User: The target is a bacterial Rieske domain-containing protein, and the binder is an 82-residue minibinder.

Target sequence: MAFVRVARGDDIPAGRGRLVEAGAHTLAVFNGGDGRFYAVSALCPHEDGPLADGWIEGDAVVCPWHGFDFDLATGQCRVADELSIGVFPTRVVNGIVEVDVSDQPQRC

Starting binder: GSYDLRGPEPMKKLSKEKQEKIKNRLKRHYAREFNHITLTAKSEKEAERIVKKLAKENKEVLARLFPKKGGLLEILIFIKKQ

This is the structural model for those sequences.
């Protein structure tokens, strides 16, 4: 378990994401608008679309290039069954978003 | 202005139902800041020419290509409101 501080929660607008560095990983961190934050792969597997520039719809993140959506809990693409993204555990401590960057991303 | 043109390869593997789901998602997301139109193009080169011309007359243009019968392409185009 290796939580790394990546951003102030107040710096990420609700429903939007921010590209962050967490150890050796480049990730996208989203503000869910519900007090929770979500850390996922920075690149959409489909054509390396920049997920941090995407948006949240319900419980999924949408890539801005082609509109593919990925479940925030599992990373599974909802329109192309063969695609998935990494999902990393997060927490908020004193207004700072932290991401667990263990060597093997968690999938829920 | 600027433009961002994508497709159609990612859409070719998807069913028509999934393609329509994506179109509606994009229309819903961009509705506040963009107007949208749909055009048909014979090729990716023609689609790019159309989108480039629109971008010269507008601040920002987003375009997404979808396959259409007969080897044609559908262009879903979002044009930034004034």
């Amino acid at each position: 378990m290796a939580f790394v501080r990546v951003a102030r929660g107040d710096d990420i607008p609700a429903g939007r994401g921010r590209l962050v560095e967490a150890g050796a990983h480049t990730l996208a961190v989203f503000n869910g608008g519900d007090g929770r934050f979500y850390a996922v792969s920075a690149l959409c597997p489909h054509e390396d679309g920049p997920l941090a520039d995407g948006w949240i719809e319900g419980d999924a993140v949408v890539c801005p290039w082609h509109g593919f959506d990925f479940d925030l809990a599992t990373g599974q693409c909802r329109v192309a069954d063969e695609l998935s993204i990494g999902v990393f555990p997060t927490r908020v401590v004193n207004g700072i978003v932290e991401v667990d960057v263990s060597d093997q991303p968690q999938r829920c | 202005g600027s433009y961002d043109l994508r497709g159609p390869e990612p859409m070719k593997k998807l069913s028509k139902e999934k393609q329509e789901k994506i179109k509606n998602r994009l229309k819903r997301h961009y509705a506040r800041e963009f107007n949208h139109i749909t055009l048909t193009a014979k090729s990716e080169k023609e689609a790019e020419r159309i989108v480039k011309k629109l971008a010269k007359e507008n601040k920002e243009v987003l375009a997404r290509l979808f396959p259409k019968k007969g080897g044609l392409l559908e262009i879903l185009i979002f044009i930034k409101k004034q």

Where does the binder sit?

Expert: The target's site combines strand residues W55, E57, V62, G67, F68 and D69 with loop residues H46, P64, W65, H66, R78 and V79. All structures and outcomes here are computed predictions, not laboratory measurements. Each variant is built on and compared with the parent sequence, meaning the best design so far.

User: What happens with the binder swaps D4W, P10S and I22Q?

Expert: D4, on strand 1, grazes target W65. Loop residue P10 rests against target H46, H66 and F68, and I22, on helix 1, meets F68. Predicted affinity is much lower, and no reliable pose emerges. Making two nonpolar contacts polar may contribute, as may the bulky tryptophan.

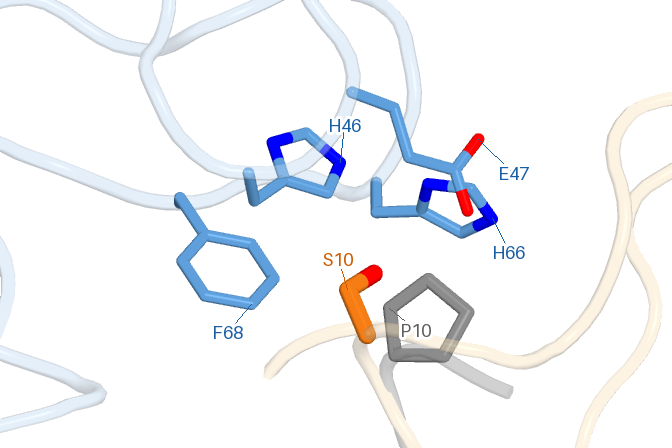
P10S near target H46, E47, H66 and F68, with the old side chain gray, the new one orange and target residues blue. The close-ups each come from a single predicted structure, whose polar contacts are dashed; the discussion ignores those that don't recur across predictions.

User: How about R6P with R25V?

Expert: R6, on strand 1, lies against target W65 and H66. R25, on helix 1, forms salt bridges with target E57 and D69, touches V62 and hydrogen-bonds to the G67 backbone. This variant is expected to be a weaker binder, and its placement is uncertain. Valine cannot form those salt bridges, and proline may distort the strand.

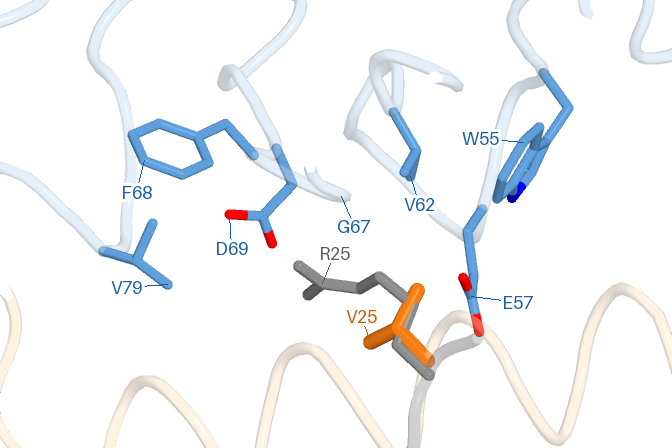
R25V with target E57, V62, G67 and D69.

User: And R6F with L26F?

Expert: R6 contacts target W65 and H66, while L26, on helix 1, only brushes target W55 and G67. Predicted affinity increases greatly, and this becomes the parent sequence. F6 keeps both partners, and F26 packs against target W55, H66 and G67, although binder M11 and R25 lose some packing. Flat rings probably suit this aromatic surface, but the two swaps' contributions cannot be separated.

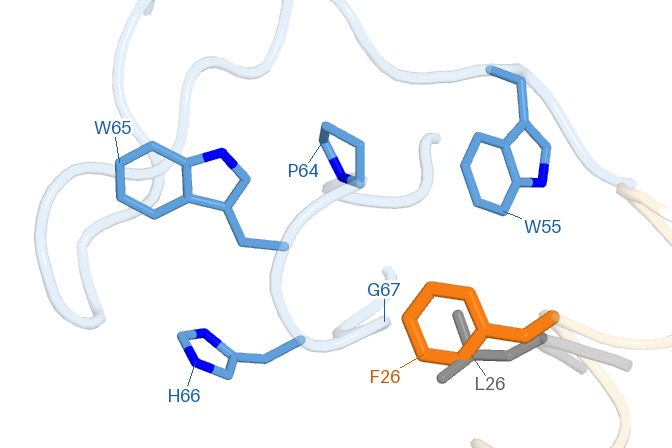
L26F with target W55, H66 and G67.

User: What do L14V and I22N do?

Expert: Loop residue L14 touches target F68, and I22 covers target G67 and F68. Predicted affinity decreases sharply. V14 meets target V79 instead, while N22 retains G67 and hydrogen-bonds to the H66 backbone. Both positions leave F68, and although binder M11 shifts onto it, the lost nonpolar packing may outweigh the new bond.

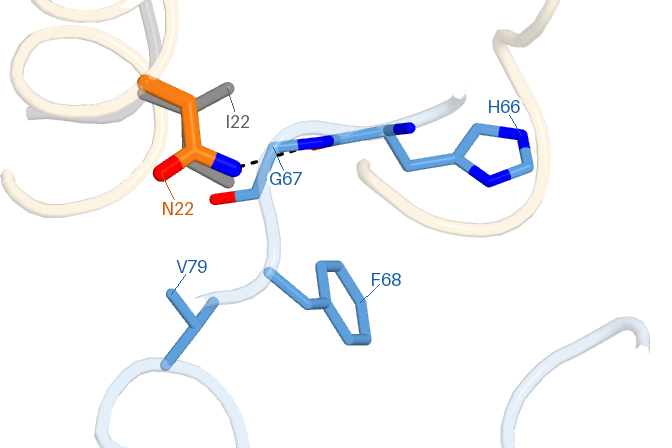
I22N with target H66, G67, F68 and V79.

User: What about P10Y, H29F and Y30W?

Expert: P10 touches target H46, H66 and F68. On helix 1, H29 leans on target W55 and Y30 skims it. The variant is expected to be a much weaker binder. Y10 loses target H66, F29 adds target R16, and W30 hardly reaches target P64. Binder L14 also leaves F68, so the larger rings may disturb the fit.

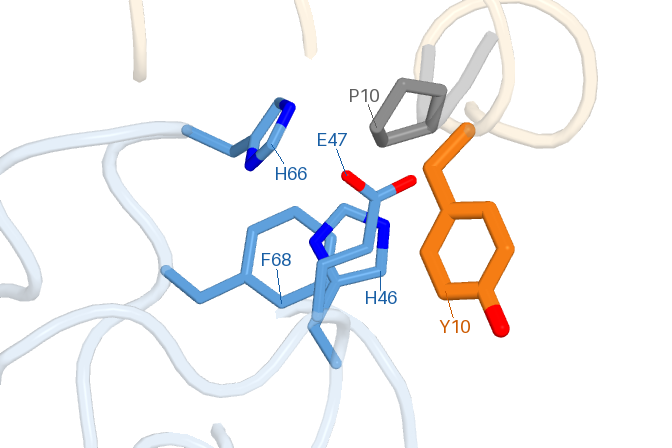
P10Y with target H46, E47, H66 and F68.

User: How does R25M with R28A fare?

Expert: R25 pairs with target E57 and D69, and R28, about one helical turn along, also pairs with E57. Predicted affinity is far lower, with no dependable pose. Both replacements are neutral, which probably leaves the acidic patch without the positive charge that complements it.

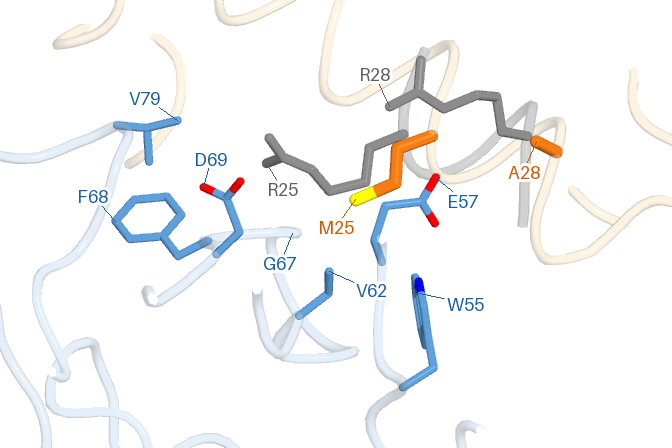
R25M and R28A with target E57, V62 and D69.

User: And H29D with R64M?

Expert: H29 contacts target W55, and binder R64, on strand 3, hydrogen-bonds to the backbone of target P64 and W65. Predicted affinity decreases greatly, and the binder cannot be placed with confidence. Methionine's side chain cannot donate those hydrogen bonds, and aspartate may sit poorly against tryptophan. Either could be responsible.

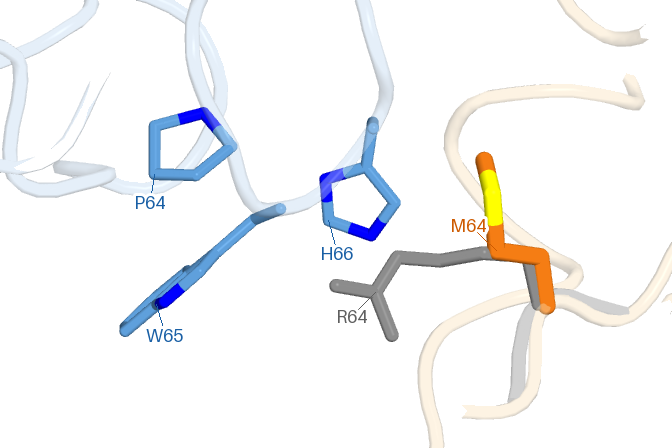
R64M, overlaid on the parent's pose, with target P64, W65 and H66.

User: What comes of R25K, H29F and Y30R?

Expert: R25 links target E57, D69 and the G67 backbone, while H29 and, faintly, Y30 touch target W55. A much weaker binder is expected. There is no trustworthy pose to explain why, though lysine keeps arginine's charge without its broad hydrogen-bonding group.

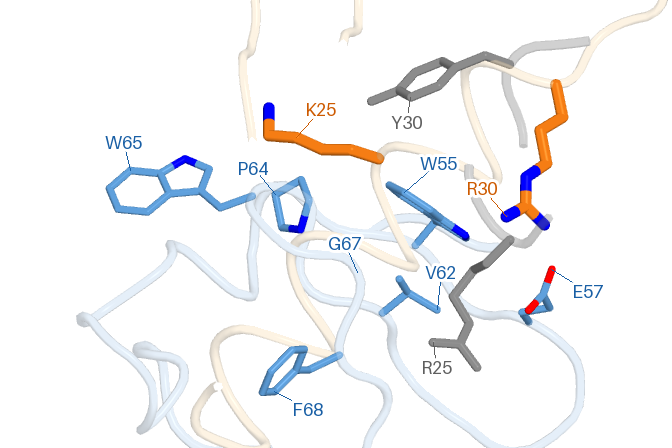
R25K and Y30R, overlaid on the parent's pose, with target W55, E57, V62 and P64.

User: What if R25K comes with H29N?

Expert: Again, R25 bridges both target acids and H29 rests on target W55. Predicted affinity is much lower. K25 keeps target V62 and D69 but loses E57 and the G67 bond. N29 retains W55 and hydrogen-bonds to target R16, while binder L14 and I22 leave target F68. Lysine seems unable to reach all of arginine's partners, although H29N may share the blame.

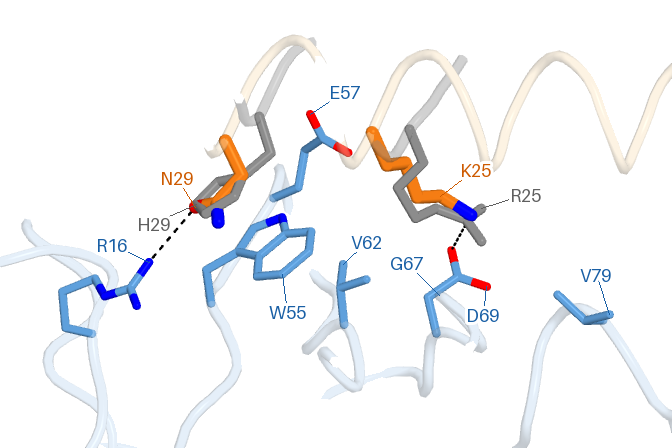
R25K and H29N with target R16, W55, E57 and D69.

User: How about F6V, K18V and R28H?

Expert: F6 lies against target W65 and H66. K18, on helix 1, touches target V79 and hydrogen-bonds to its backbone, and R28 pairs with target E57. Predicted affinity decreases steeply. The binder adopts a different pose, in which none of the new residues holds a steady contact. Removing several separate anchors at once plausibly unsettles the arrangement.

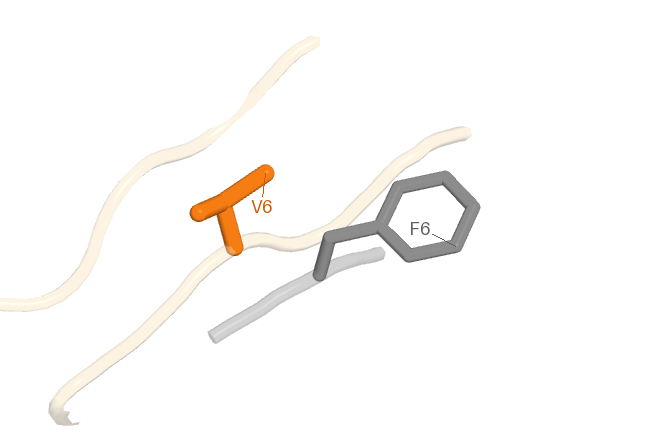
F6V, with the parent overlaid on the variant's pose and no target residue near enough to draw.

User: What about F6Y, P10I and L14F?

Expert: F6 contacts target W65 and H66, P10 meets target H46, H66 and F68, and L14 touches F68. Predicted affinity is far lower. Those contacts survive, Y6 adds a hydrogen bond to W65, and F14 reaches target V79 and A80. However, binder I22 loses target G67 and F68, suggesting that extra bulk in the loop displaces useful helix packing.

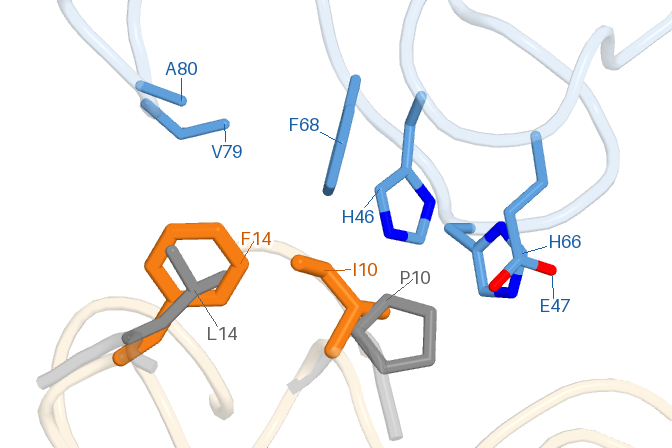
P10I and L14F with target H46, H66, F68, V79 and A80.

User: And M11E with R28Q?

Expert: Loop residue M11 touches target H66, and R28 forms a salt bridge with target E57. Predicted affinity is essentially unchanged, so the parent sequence stays. E11 has no stable partner and Q28 only grazes E57. Binder P10 loses target H46 and H66, while binder E9 hydrogen-bonds to H46 and touches F68, though near the like-charged target E47. Gains may offset losses, or the R28 bridge may be dispensable.

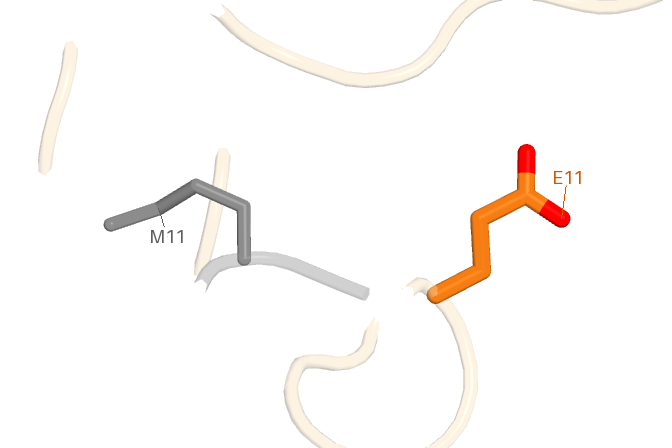
M11E, with the parent overlaid on the variant's pose and no target residue within drawing range.

User: What do M11I and F26L do?

Expert: M11 contacts target H66, and F26 spans target W55, H66 and G67. This variant is expected to be a far weaker binder. I11 moves to target F68 and L26 keeps only W55. Both positions thus lose H66, a likely cost, and leucine appears too small to cover the ring's footprint.

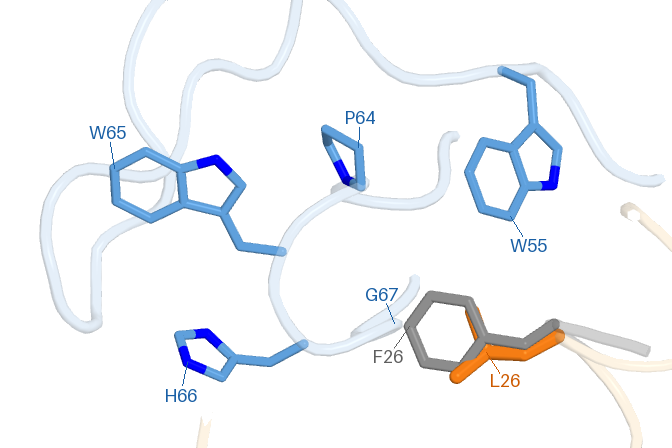
F26L with target W55, H66 and G67.

User: How does F6V with K21Q compare?

Expert: F6 sits against target W65 and H66, whereas K21, on helix 1, has no lasting target contact. Predicted affinity is lower. V6 still reaches both partners, Q21 stays unengaged, and binder M11 gains target F68. Valine's smaller surface is the likelier cause, though losing the lysine's charge could also matter.

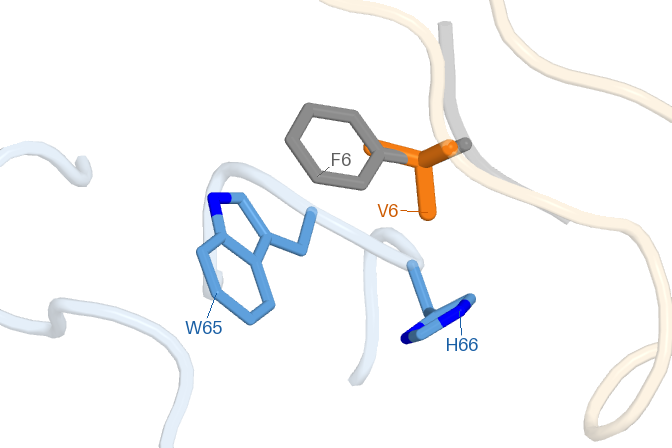
F6V with target W65 and H66.

User: What happens with G7Y and H29F?

Expert: Loop residue G7 brushes target H66, and H29 contacts target W55. Predicted affinity decreases by a wide margin. Y7 still only brushes H66, while F29 keeps W55 and adds target R16. The contacts do not explain the result. The loop may need glycine's flexibility, or position 29 may suit histidine's polar ring.

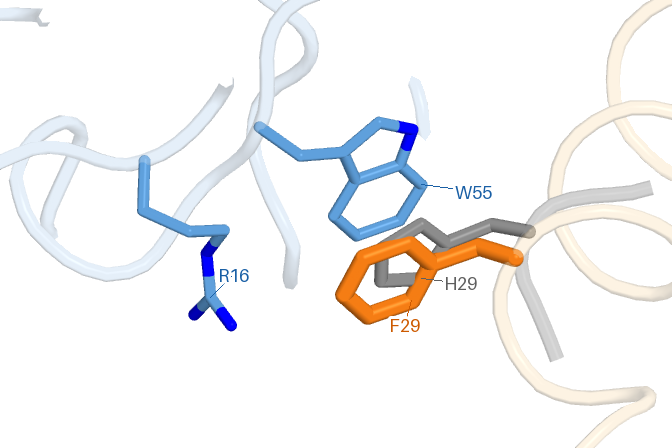
H29F with target R16 and W55.

User: What about P10A, M11Y and N58H?

Expert: P10 meets target H46, H66 and F68, M11 touches H66, and N58, in another loop, has no steady target contact. Predicted affinity is much higher, making this the parent sequence. A10 keeps only H66, Y11 packs against H66 and hydrogen-bonds to its backbone, and H58 remains unengaged. The new bond may help, with alanine perhaps letting the loop accommodate tyrosine, but no swap is tested alone.

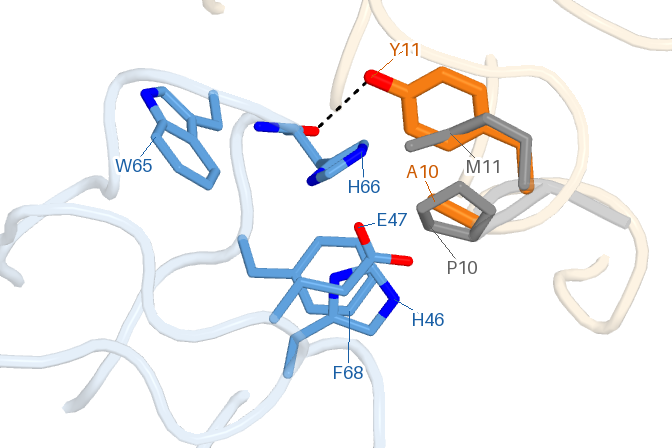
P10A and M11Y with target H46, W65, H66 and F68.

User: And F6H, A10P and Y11I?

Expert: F6 covers target W65 and H66. A10 and Y11 both touch H66, and Y11 bonds to its backbone. The expectation is a much weaker binder. H6 hydrogen-bonds to W65 but leaves H66, P10 regains target H46 and F68, and I11 touches H66 without the bond. Although binder E9 gains a hydrogen bond to H66, it probably cannot replace what the two rings provide there.

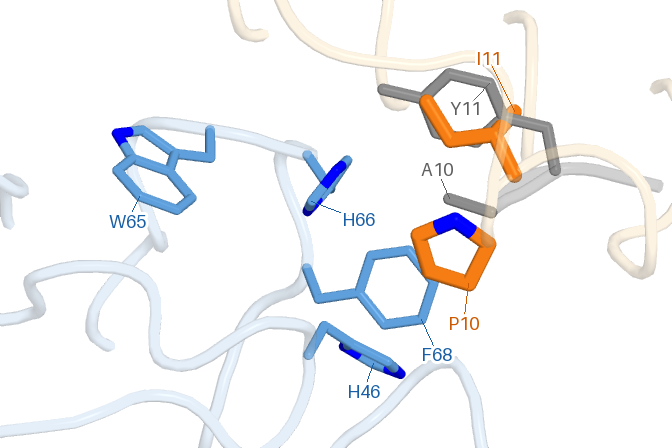
A10P and Y11I with target H46, W65, H66 and F68.

User: Which design is best overall?

Expert: It carries R6F, P10A, M11Y, L26F and N58H. Its predicted affinity is far higher than the starting binder's, and its interface is modelled with confidence.

Final binder: GSYDLFGPEAYKKLSKEKQEKIKNRFKRHYAREFNHITLTAKSEKEAERIVKKLAKEHKEVLARLFPKKGGLLEILIFIKKQ

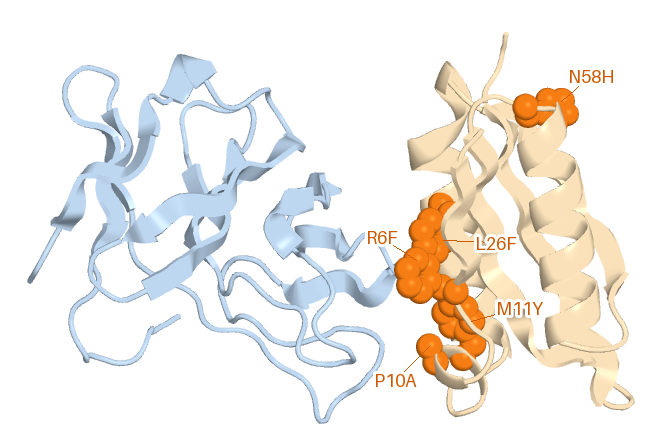
The whole final complex, with the target pale blue, the binder pale orange and side chains that differ from the start as orange spheres.

User: What does this target want from a binder?

Expert: The predictions favor aromatic side chains around target H66: binder F6, which also covers W65, F26, which extends to W55 and G67, and Y11, which bonds to the H66 backbone beside a small A10. They also favor arginine at binder position 25, reaching target E57, D69 and the G67 backbone together. Binder R28 appears more replaceable.

Around this core, the favored design keeps nonpolar I22 against target G67 and F68, H29 against target W55, and the long hydrogen-bond donors K18 and R64 at the backbone of the target's loops.

Because the swaps come in groups, rules for single positions remain inferences. Still, the predictions argue against shrinking the binder's rings at 6 and 26, making 22 polar, replacing R25 or H29, or adding bulk at 7, 10 and 14. An extra hydrogen bond tends not to raise predicted affinity when existing packing is lost along with it.